Antibody changes against an ETS domain-containing protein

The target is an ETS domain-containing protein from Adineta steineri.

Target sequence: MDAKTHRLRPPHLFEFLLRVVQHPVYALYASYSNESEGIFQVHKPKEIADLWEKIKNRQANQPMTYENFARAIRWYYPRGIMLKTNLRHTFKFSLKILNAYIIDENDNRLIFCSKEQQ

Starting antibody Fv, with heavy (H:) and light (L:) chains each numbered sequentially: VH: EVQLQQSGAELVRPGALVKLSCKASGFTSTDHWMHWVKQRPEQGLEWIGRIFPYNDITIYDPKFQGKASITADTSSNTAYLQLSSLTSEDTAVYYCARTGSSLLSLGLLYWGQGTSVTVSS VL: DIQMTQSPASLSVSVGETVTITCRASENVIIRLAWYQQKQGKSPQLLVYAADDLADGVPSRFSGSGSGTQYSLKINSLQSEDFGNYYCQHMFTSYASTFGGGTKLEIK

Structure prediction before any mutation:
Amino acid sequence: MDAKTHRLRPPHLFEFLLRVVQHPVYALYASYSNESEGIFQVHKPKEIADLWEKIKNRQANQPMTYENFARAIRWYYPRGIMLKTNLRHTFKFSLKILNAYIIDENDNRLIFCSKEQQ
Amino acid sequence: EVQLQQSGAELVRPGALVKLSCKASGFTSTDHWMHWVKQRPEQGLEWIGRIFPYNDITIYDPKFQGKASITADTSSNTAYLQLSSLTSEDTAVYYCARTGSSLLSLGLLYWGQGTSVTVSS
Amino acid sequence: DIQMTQSPASLSVSVGETVTITCRASENVIIRLAWYQQKQGKSPQLLVYAADDLADGVPSRFSGSGSGTQYSLKINSLQSEDFGNYYCQHMFTSYASTFGGGTKLEIK
């Protein structure tokens, strides 16, 4: 379903996660467990990793494991894009990212909403 | 141009069932949420629920679970609201509304004209 | 579920005045908040989405603001066509949506 975002440019992993968690087509893969805090749960670890690999890697010569997928998410922690939850298959967007991005698929793009944090 | 055309007014008795329709035109996609909203006379807006017609995912306000049933027919671009076990509390205008995108963050841009339901003994 | 508390319930003001309507959410709604105008006998119309983005065709005298749990709609230099009812609504994807209780804006 997210072929439109892929056409404009490959999404960053956090943009992919925002789309998967929020778009109803992907509800079986992942969904918010606490949307107001940005906390979501991955329901299908292998399948979400496979979906990301298909979008990211035009030359996929090795399948992405869930462990590699989850490790890529953890690189966001020092950058403040995502936050550690200490819960299995559970991740958290920073409030900064949630306030800055609203995903719109109406015309094949992500909407960046540069909102001031305070 | 997107238009939402709702079915005509209903006069029904208590305990009956009514099914309202909302036909969408002016677009070619079923991957947008369709919402139903209730407004009793001289009252505010109450959100009933929404459906994503592509895969029939539905979400209801808890106060309408058991009262309302939302369905969609993608072949006719029509969403339906069924209200059961009608009482005087169900007398209202019912709106269908749609977002401008598949995500909710852009608000309910398109609204139907409303369907009046009157429950009278 | 998220409760939306809208205030004031009614306002009586004159043309040309500036009005502010507020909406408080019981939880952080992360700017996923819309404002609607409804004139008597008409369907609601979207004014603002994403807290502060004006819908197409909405006059610039309308503005939205806020974050977290506190949001406002401001109408500068009120016009005669601005009288009616106003509602906020949160726009989460995983929760049931909720409207505020409404604000009736009347001519003084």

Every structure and outcome here is a computed prediction, not a laboratory measurement.

Design 1. Does L:E27Y/L:D52F bind more or less avidly than the starting antibody? Prediction: About equally avidly. In CDR-L1, L:Glu27 hydrogen-bonds to target Ser36, which tyrosine only grazes. In CDR-L2, L:Asp52 trades its salt bridge with target Lys115 for phenylalanine packing against Lys115 and Gln118. The new packing may offset the lost polar contacts, or those may matter little. The starting antibody remains the running best.

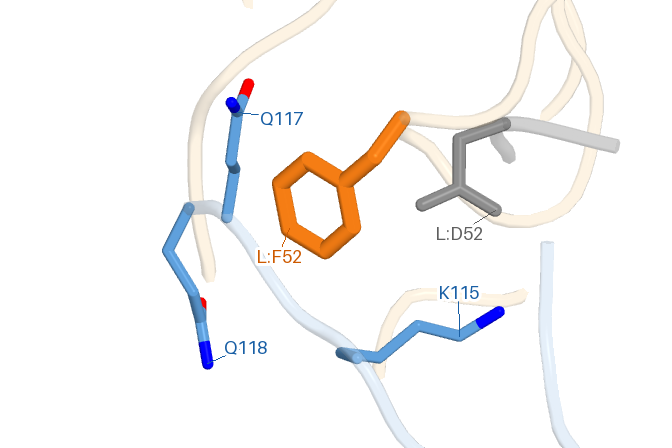
L:D52F beside target Lys115, Gln117 and Gln118, with the old side chain gray, the new one orange and the target's residues blue. These views use one predicted model apiece and draw its polar contacts as dashes; the text follows the consensus of the predictions, so the two can differ.

Design 2. Is binding increased, decreased or unchanged by H:N55H/L:R32T? Prediction: Greatly decreased, with no reliable placement of the antibody. H:Asn55 in CDR-H2 only brushes target Pro24 and Val25, whereas L:Arg32 in CDR-L1 hydrogen-bonds to the backbone of target Leu98. Threonine is probably too short to reach it, although the histidine could share the blame.

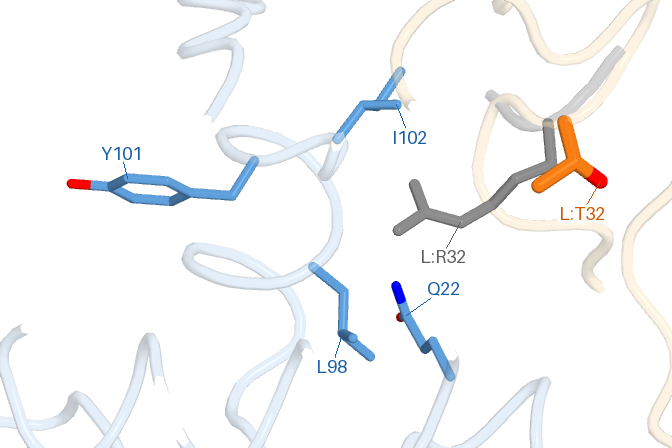
L:R32T, overlaid on the earlier pose, near target Gln22, Leu98, Tyr101 and Ile102.

Design 3. Up, down or flat: where does L:I30F take binding? Prediction: Far down. L:Ile30 in CDR-L1 nestles against target Ser36, Leu95 and Leu98, all in helices. Phenylalanine is also hydrophobic, yet yields no dependable complex, suggesting that this patch cannot accommodate a broad, rigid ring.

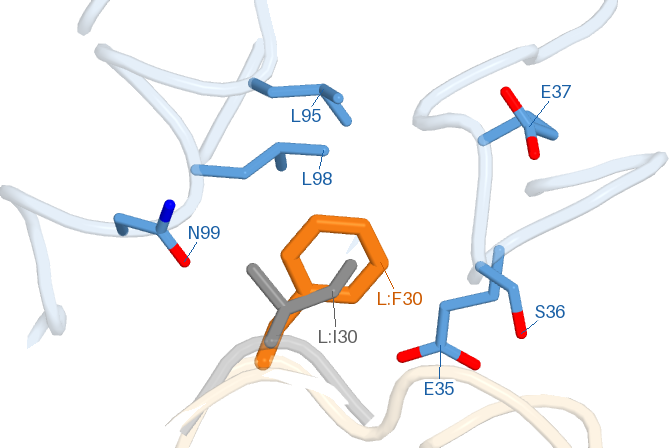
L:I30F among target Glu35, Ser36, Glu37, Leu95, Leu98 and Asn99.

Design 4. Does L:F92R make binding stronger or weaker? Prediction: Much weaker. The ring of L:Phe92 in CDR-L3 lies against target Glu35 and Ser36. Arginine might in principle pair with the glutamate, but the model cannot settle on a bound arrangement. A flexible, charged side chain seems a poor substitute for that flat surface.

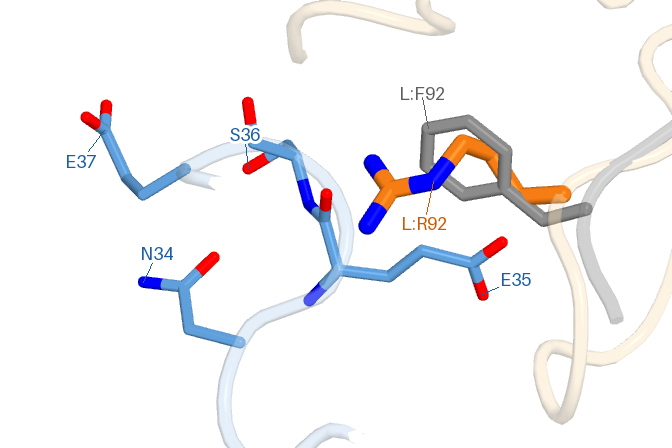
L:F92R, overlaid on the earlier pose, beside target Asn34, Glu35, Ser36 and Glu37.

Design 5. Would you expect L:I30K to bind more or less avidly than the running best? Prediction: Far less avidly, with no trustworthy pose. Lysine brings a charge to where L:Ile30 meets target Leu95 and Leu98. Taken with the phenylalanine result, this suggests the site needs both nonpolar character and a compact shape.

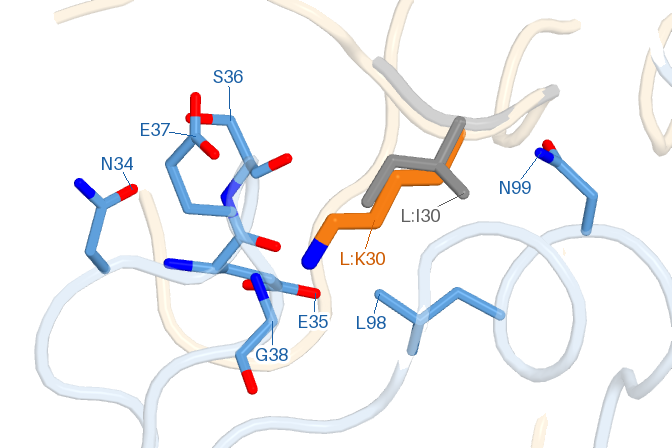
L:I30K, overlaid on the earlier pose, near target Glu35, Ser36, Leu98 and Asn99.

Design 6. How would you classify binding after L:F92V/L:S94R: increased, decreased or unchanged? Prediction: Sharply decreased, and the docking becomes uncertain. Both CDR-L3 positions meet target Glu35, L:Phe92 by packing and L:Ser94 by backbone and side-chain hydrogen bonds. Valine offers less surface, and arginine replaces a small hydroxyl with a long charged group. Either could be responsible.

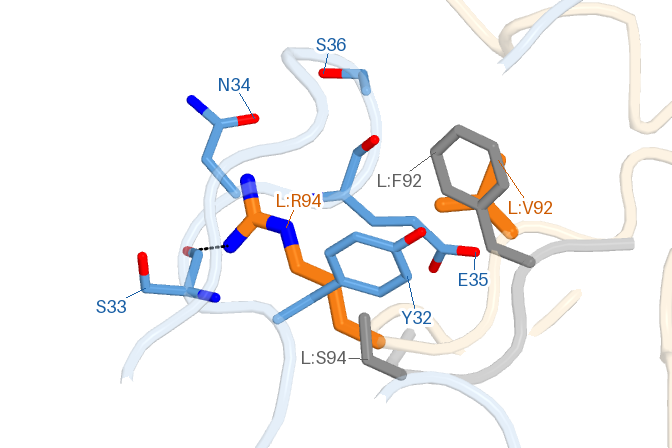
L:F92V/L:S94R near target Tyr32, Asn34, Glu35 and Ser36.

Design 7. Does L:N28V/L:S94N send binding up, down or neither? Prediction: Steeply down, leaving no credible pose. L:Asn28 in CDR-L1 has only glancing contact with target Ser36 and Leu95, while L:Ser94 hydrogen-bonds to Glu35. Asparagine can also donate hydrogen bonds, but perhaps not with serine's geometry. The accompanying valine prevents a firm attribution.

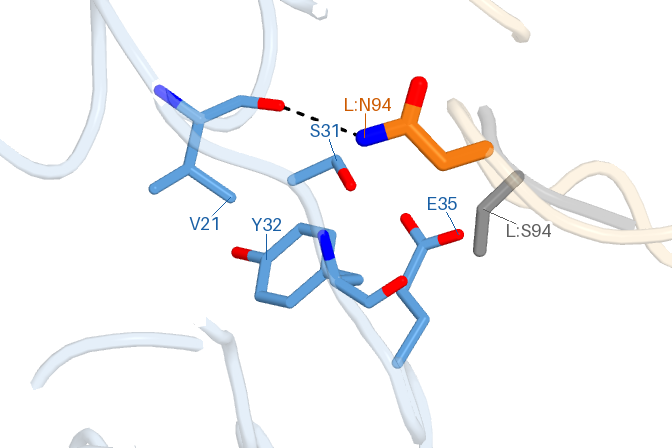
L:S94N near target Val21, Ser31, Tyr32 and Glu35.

Design 8. Which word suits binding with L:F92G, stronger or weaker? Prediction: Weaker, by a wide margin, with no well-defined complex. Glycine removes the ring that covers target Glu35 and Ser36 and may also loosen CDR-L3. Since it adds neither charge nor bulk, losing phenylalanine appears damaging in itself.

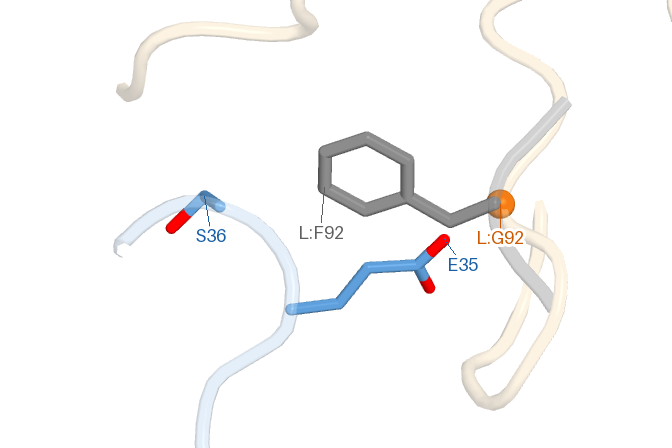
L:F92G beside target Glu35 and Ser36.

Design 9. Is H:L106P a more or less avid binder than the running best? Prediction: Roughly as avid. H:Leu106 in CDR-H3 hardly reaches target Asp104, and proline makes no lasting contact, so little seems at stake in this pose. The salt bridge from L:Asp53 to target Lys115 also disappears without evident cost. The change is not kept.

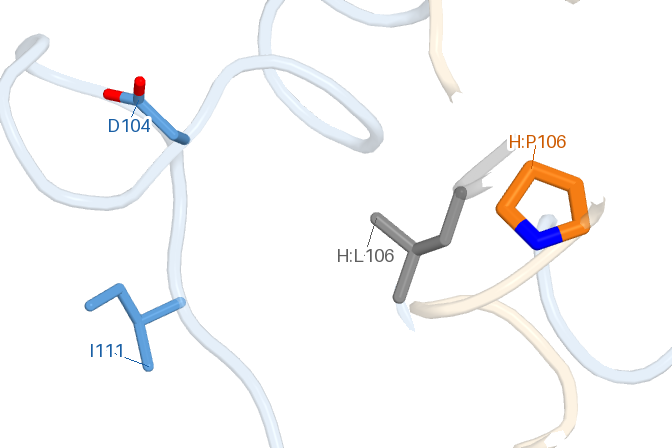
H:L106P near target Asp104 and Ile111.

Design 10. With H:D31S/L:D52G, is binding increased, decreased or unchanged? Prediction: Increased. Position H:31 in CDR-H1 has no persistent target contact before or after, and glycine at L:52 gives up the salt bridge to target Lys115. These contacts do not explain the gain, and neither change can be credited alone. As in design 1, that salt bridge looks dispensable. Both changes enter the running best.

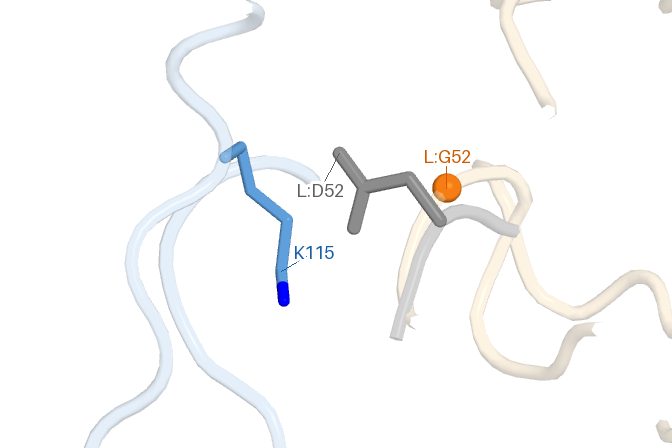
L:D52G beside target Lys115.

Design 11. Up, down or flat for binding with L:F92A/L:T93S? Prediction: Far down, with no convincing docked structure. In the running best, L:Thr93 in CDR-L3 touches target Gln22 and hydrogen-bonds to Glu35. Serine keeps the hydroxyl but loses a methyl group, while alanine strips away the L:Phe92 ring. The earlier losses at L:92 make the ring the likelier cause, though serine is not tested alone.

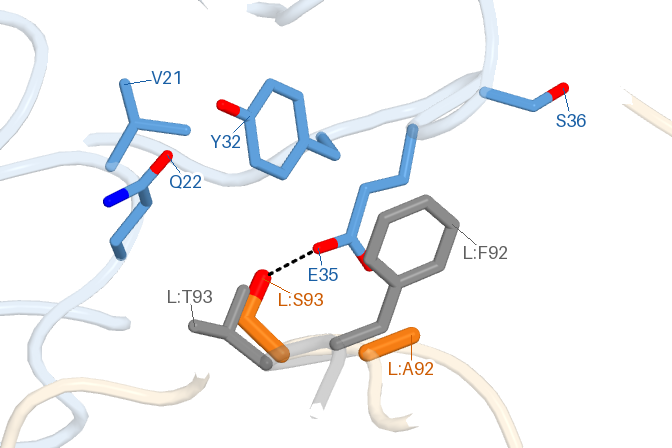
L:F92A/L:T93S near target Gln22, Tyr32, Glu35 and Ser36.

Design 12. Is binding stronger or weaker with L:Y95I? Prediction: Stronger. L:Tyr95 in CDR-L3 rests against target Glu35, whereas isoleucine holds no regular contact with the target. A lost contact does not account for an improvement; perhaps the smaller side chain lets the loop settle more comfortably. This design becomes the running best.

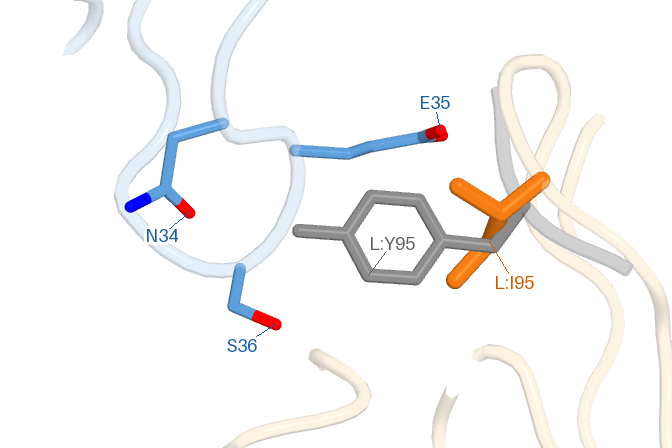
L:Y95I near target Asn34, Glu35 and Ser36.

Design 13. Does H:F52V bind more or less avidly than the running best? Prediction: Much less avidly. H:Phe52 in CDR-H2 covers His23 and Pro24 in a target loop, but valine reaches only Pro24. The antibody shifts, parting H:His32 from target Asn106 and H:Leu103 from target Ile102. The ring, a good partner for histidine and proline, may help orient the heavy chain.

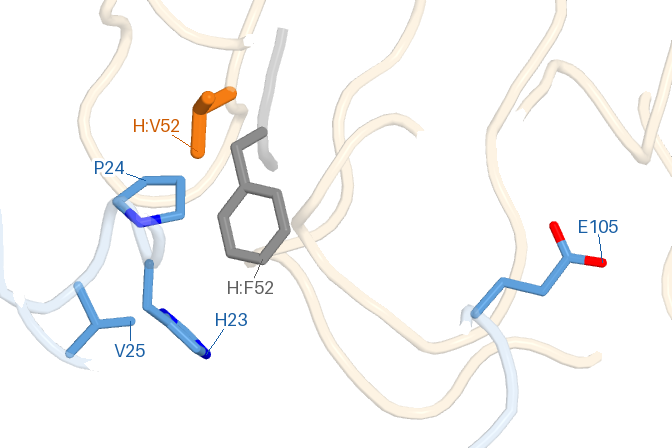
H:F52V near target His23, Pro24, Val25 and Glu105.

Design 14. Does H:S102G leave binding increased, decreased or unchanged? Prediction: Increased. By now H:Ser102 in CDR-H3 only skims target Asp104 and Asn106, whereas glycine's backbone hydrogen-bonds to Asp104. H:Ser105 also comes against Asp104, and H:Thr99 and the H:Trp33 backbone gain hydrogen bonds to Asn106. Those from H:His32 to Asn106 and from the L:Thr93 side chain to Glu35 are lost. Glycine plausibly allows a closer approach, and it joins the running best.

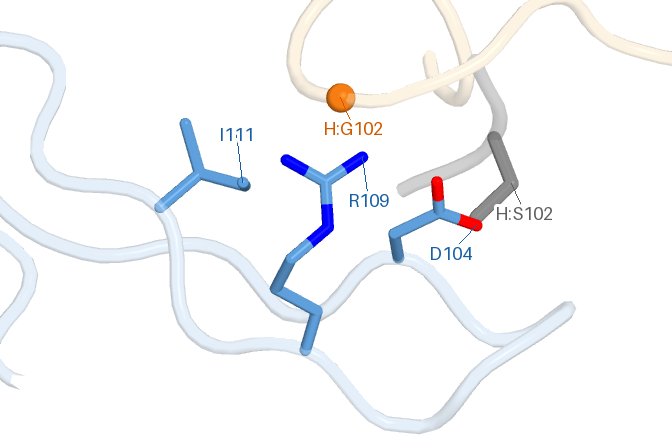
H:S102G, with the old binder overlaid on the new pose, near target Asp104, Arg109 and Ile111.

Design 15. Does binding go up, go down or stay flat with L:I31Q? Prediction: Down, substantially. L:Ile31 in CDR-L1 leans on target Lys115, presumably on its hydrocarbon stem, and polar glutamine finds no stable partner. H:Ser29 gains a hydrogen bond to target Asn106, but the newly won contacts of H:Trp33, H:Thr99 and H:Ser105 vanish. This light-chain contact may therefore steady the wider interface.

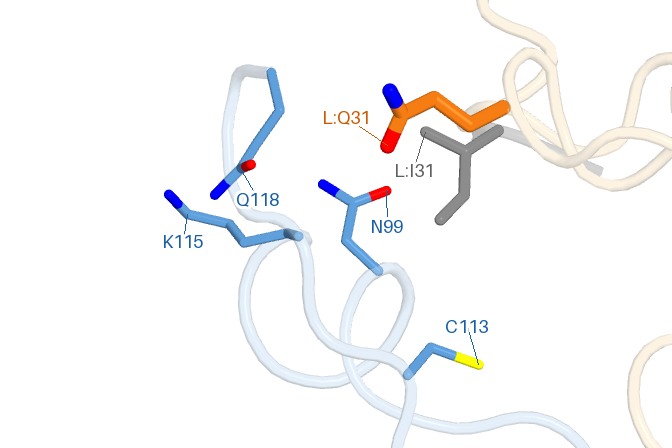
L:I31Q near target Asn99, Cys113, Lys115 and Gln118.

Design 16. Stronger or weaker: how does H:G102A bind? Prediction: Weaker. The backbone hydrogen bond to target Asp104 goes, the pose moves, and H:Trp33 loses its hold on target Glu105 and Asn106. L:Ile31 and L:Thr93 regain some contacts, evidently too little to compensate. With both serine and alanine trailing glycine, this position seems to need minimal bulk or glycine's backbone freedom.

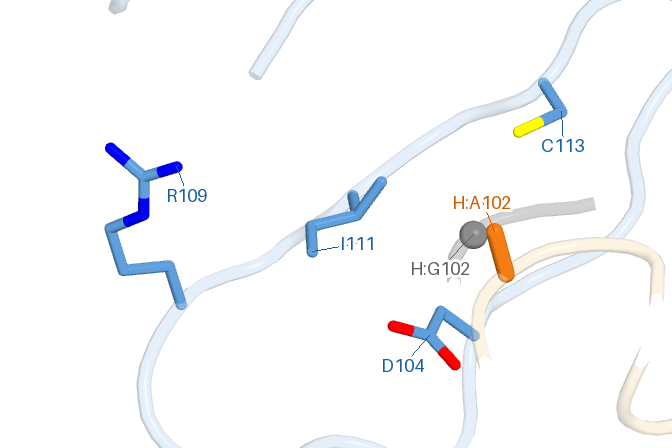
H:G102A near target Asp104, Arg109, Ile111 and Cys113.

The best overall is design 14, carrying H:D31S/H:S102G/L:D52G/L:Y95I. It is predicted to bind far better than the starting antibody, with a confidently modelled interface.

Final sequence: VH: EVQLQQSGAELVRPGALVKLSCKASGFTSTSHWMHWVKQRPEQGLEWIGRIFPYNDITIYDPKFQGKASITADTSSNTAYLQLSSLTSEDTAVYYCARTGSGLLSLGLLYWGQGTSVTVSS VL: DIQMTQSPASLSVSVGETVTITCRASENVIIRLAWYQQKQGKSPQLLVYAAGDLADGVPSRFSGSGSGTQYSLKINSLQSEDFGNYYCQHMFTSIASTFGGGTKLEIK

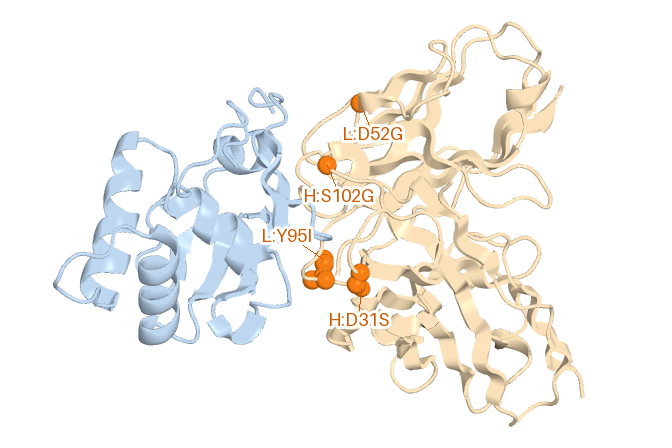
The whole final complex, with the target pale blue, the binder pale orange and side chains that differ from the start as orange spheres.

What, then, does this target want? On the light chain, the predictions favor compact hydrophobic side chains at L:Ile30, against target Leu95 and Leu98, and at L:Ile31, against Lys115. They favor the ring of L:Phe92 over target Glu35 and Ser36. L:Arg32 reaching the target backbone and L:Ser94 hydrogen-bonding to Glu35 also look worth keeping, although both are changed only in pairs.

On the heavy chain, the predictions favor glycine at H:102, with its backbone meeting target Asp104 while H:Trp33 and H:Thr99 engage Asn106. The final interface also has H:Arg50 forming a salt bridge with target Glu105 and H:Leu103 against Ile102, Ile111 and Cys113, neither tested by substitution. The ring at H:52 is preferred over valine, though it is not among the final contacts.

The predictions argue against charge or a ring at L:30, glutamine at L:31, removing the ring at L:92, and even a small side chain at H:102. Some contacts can be spared: the favored design does without both the L:Asp52 salt bridge and the L:Tyr95 ring.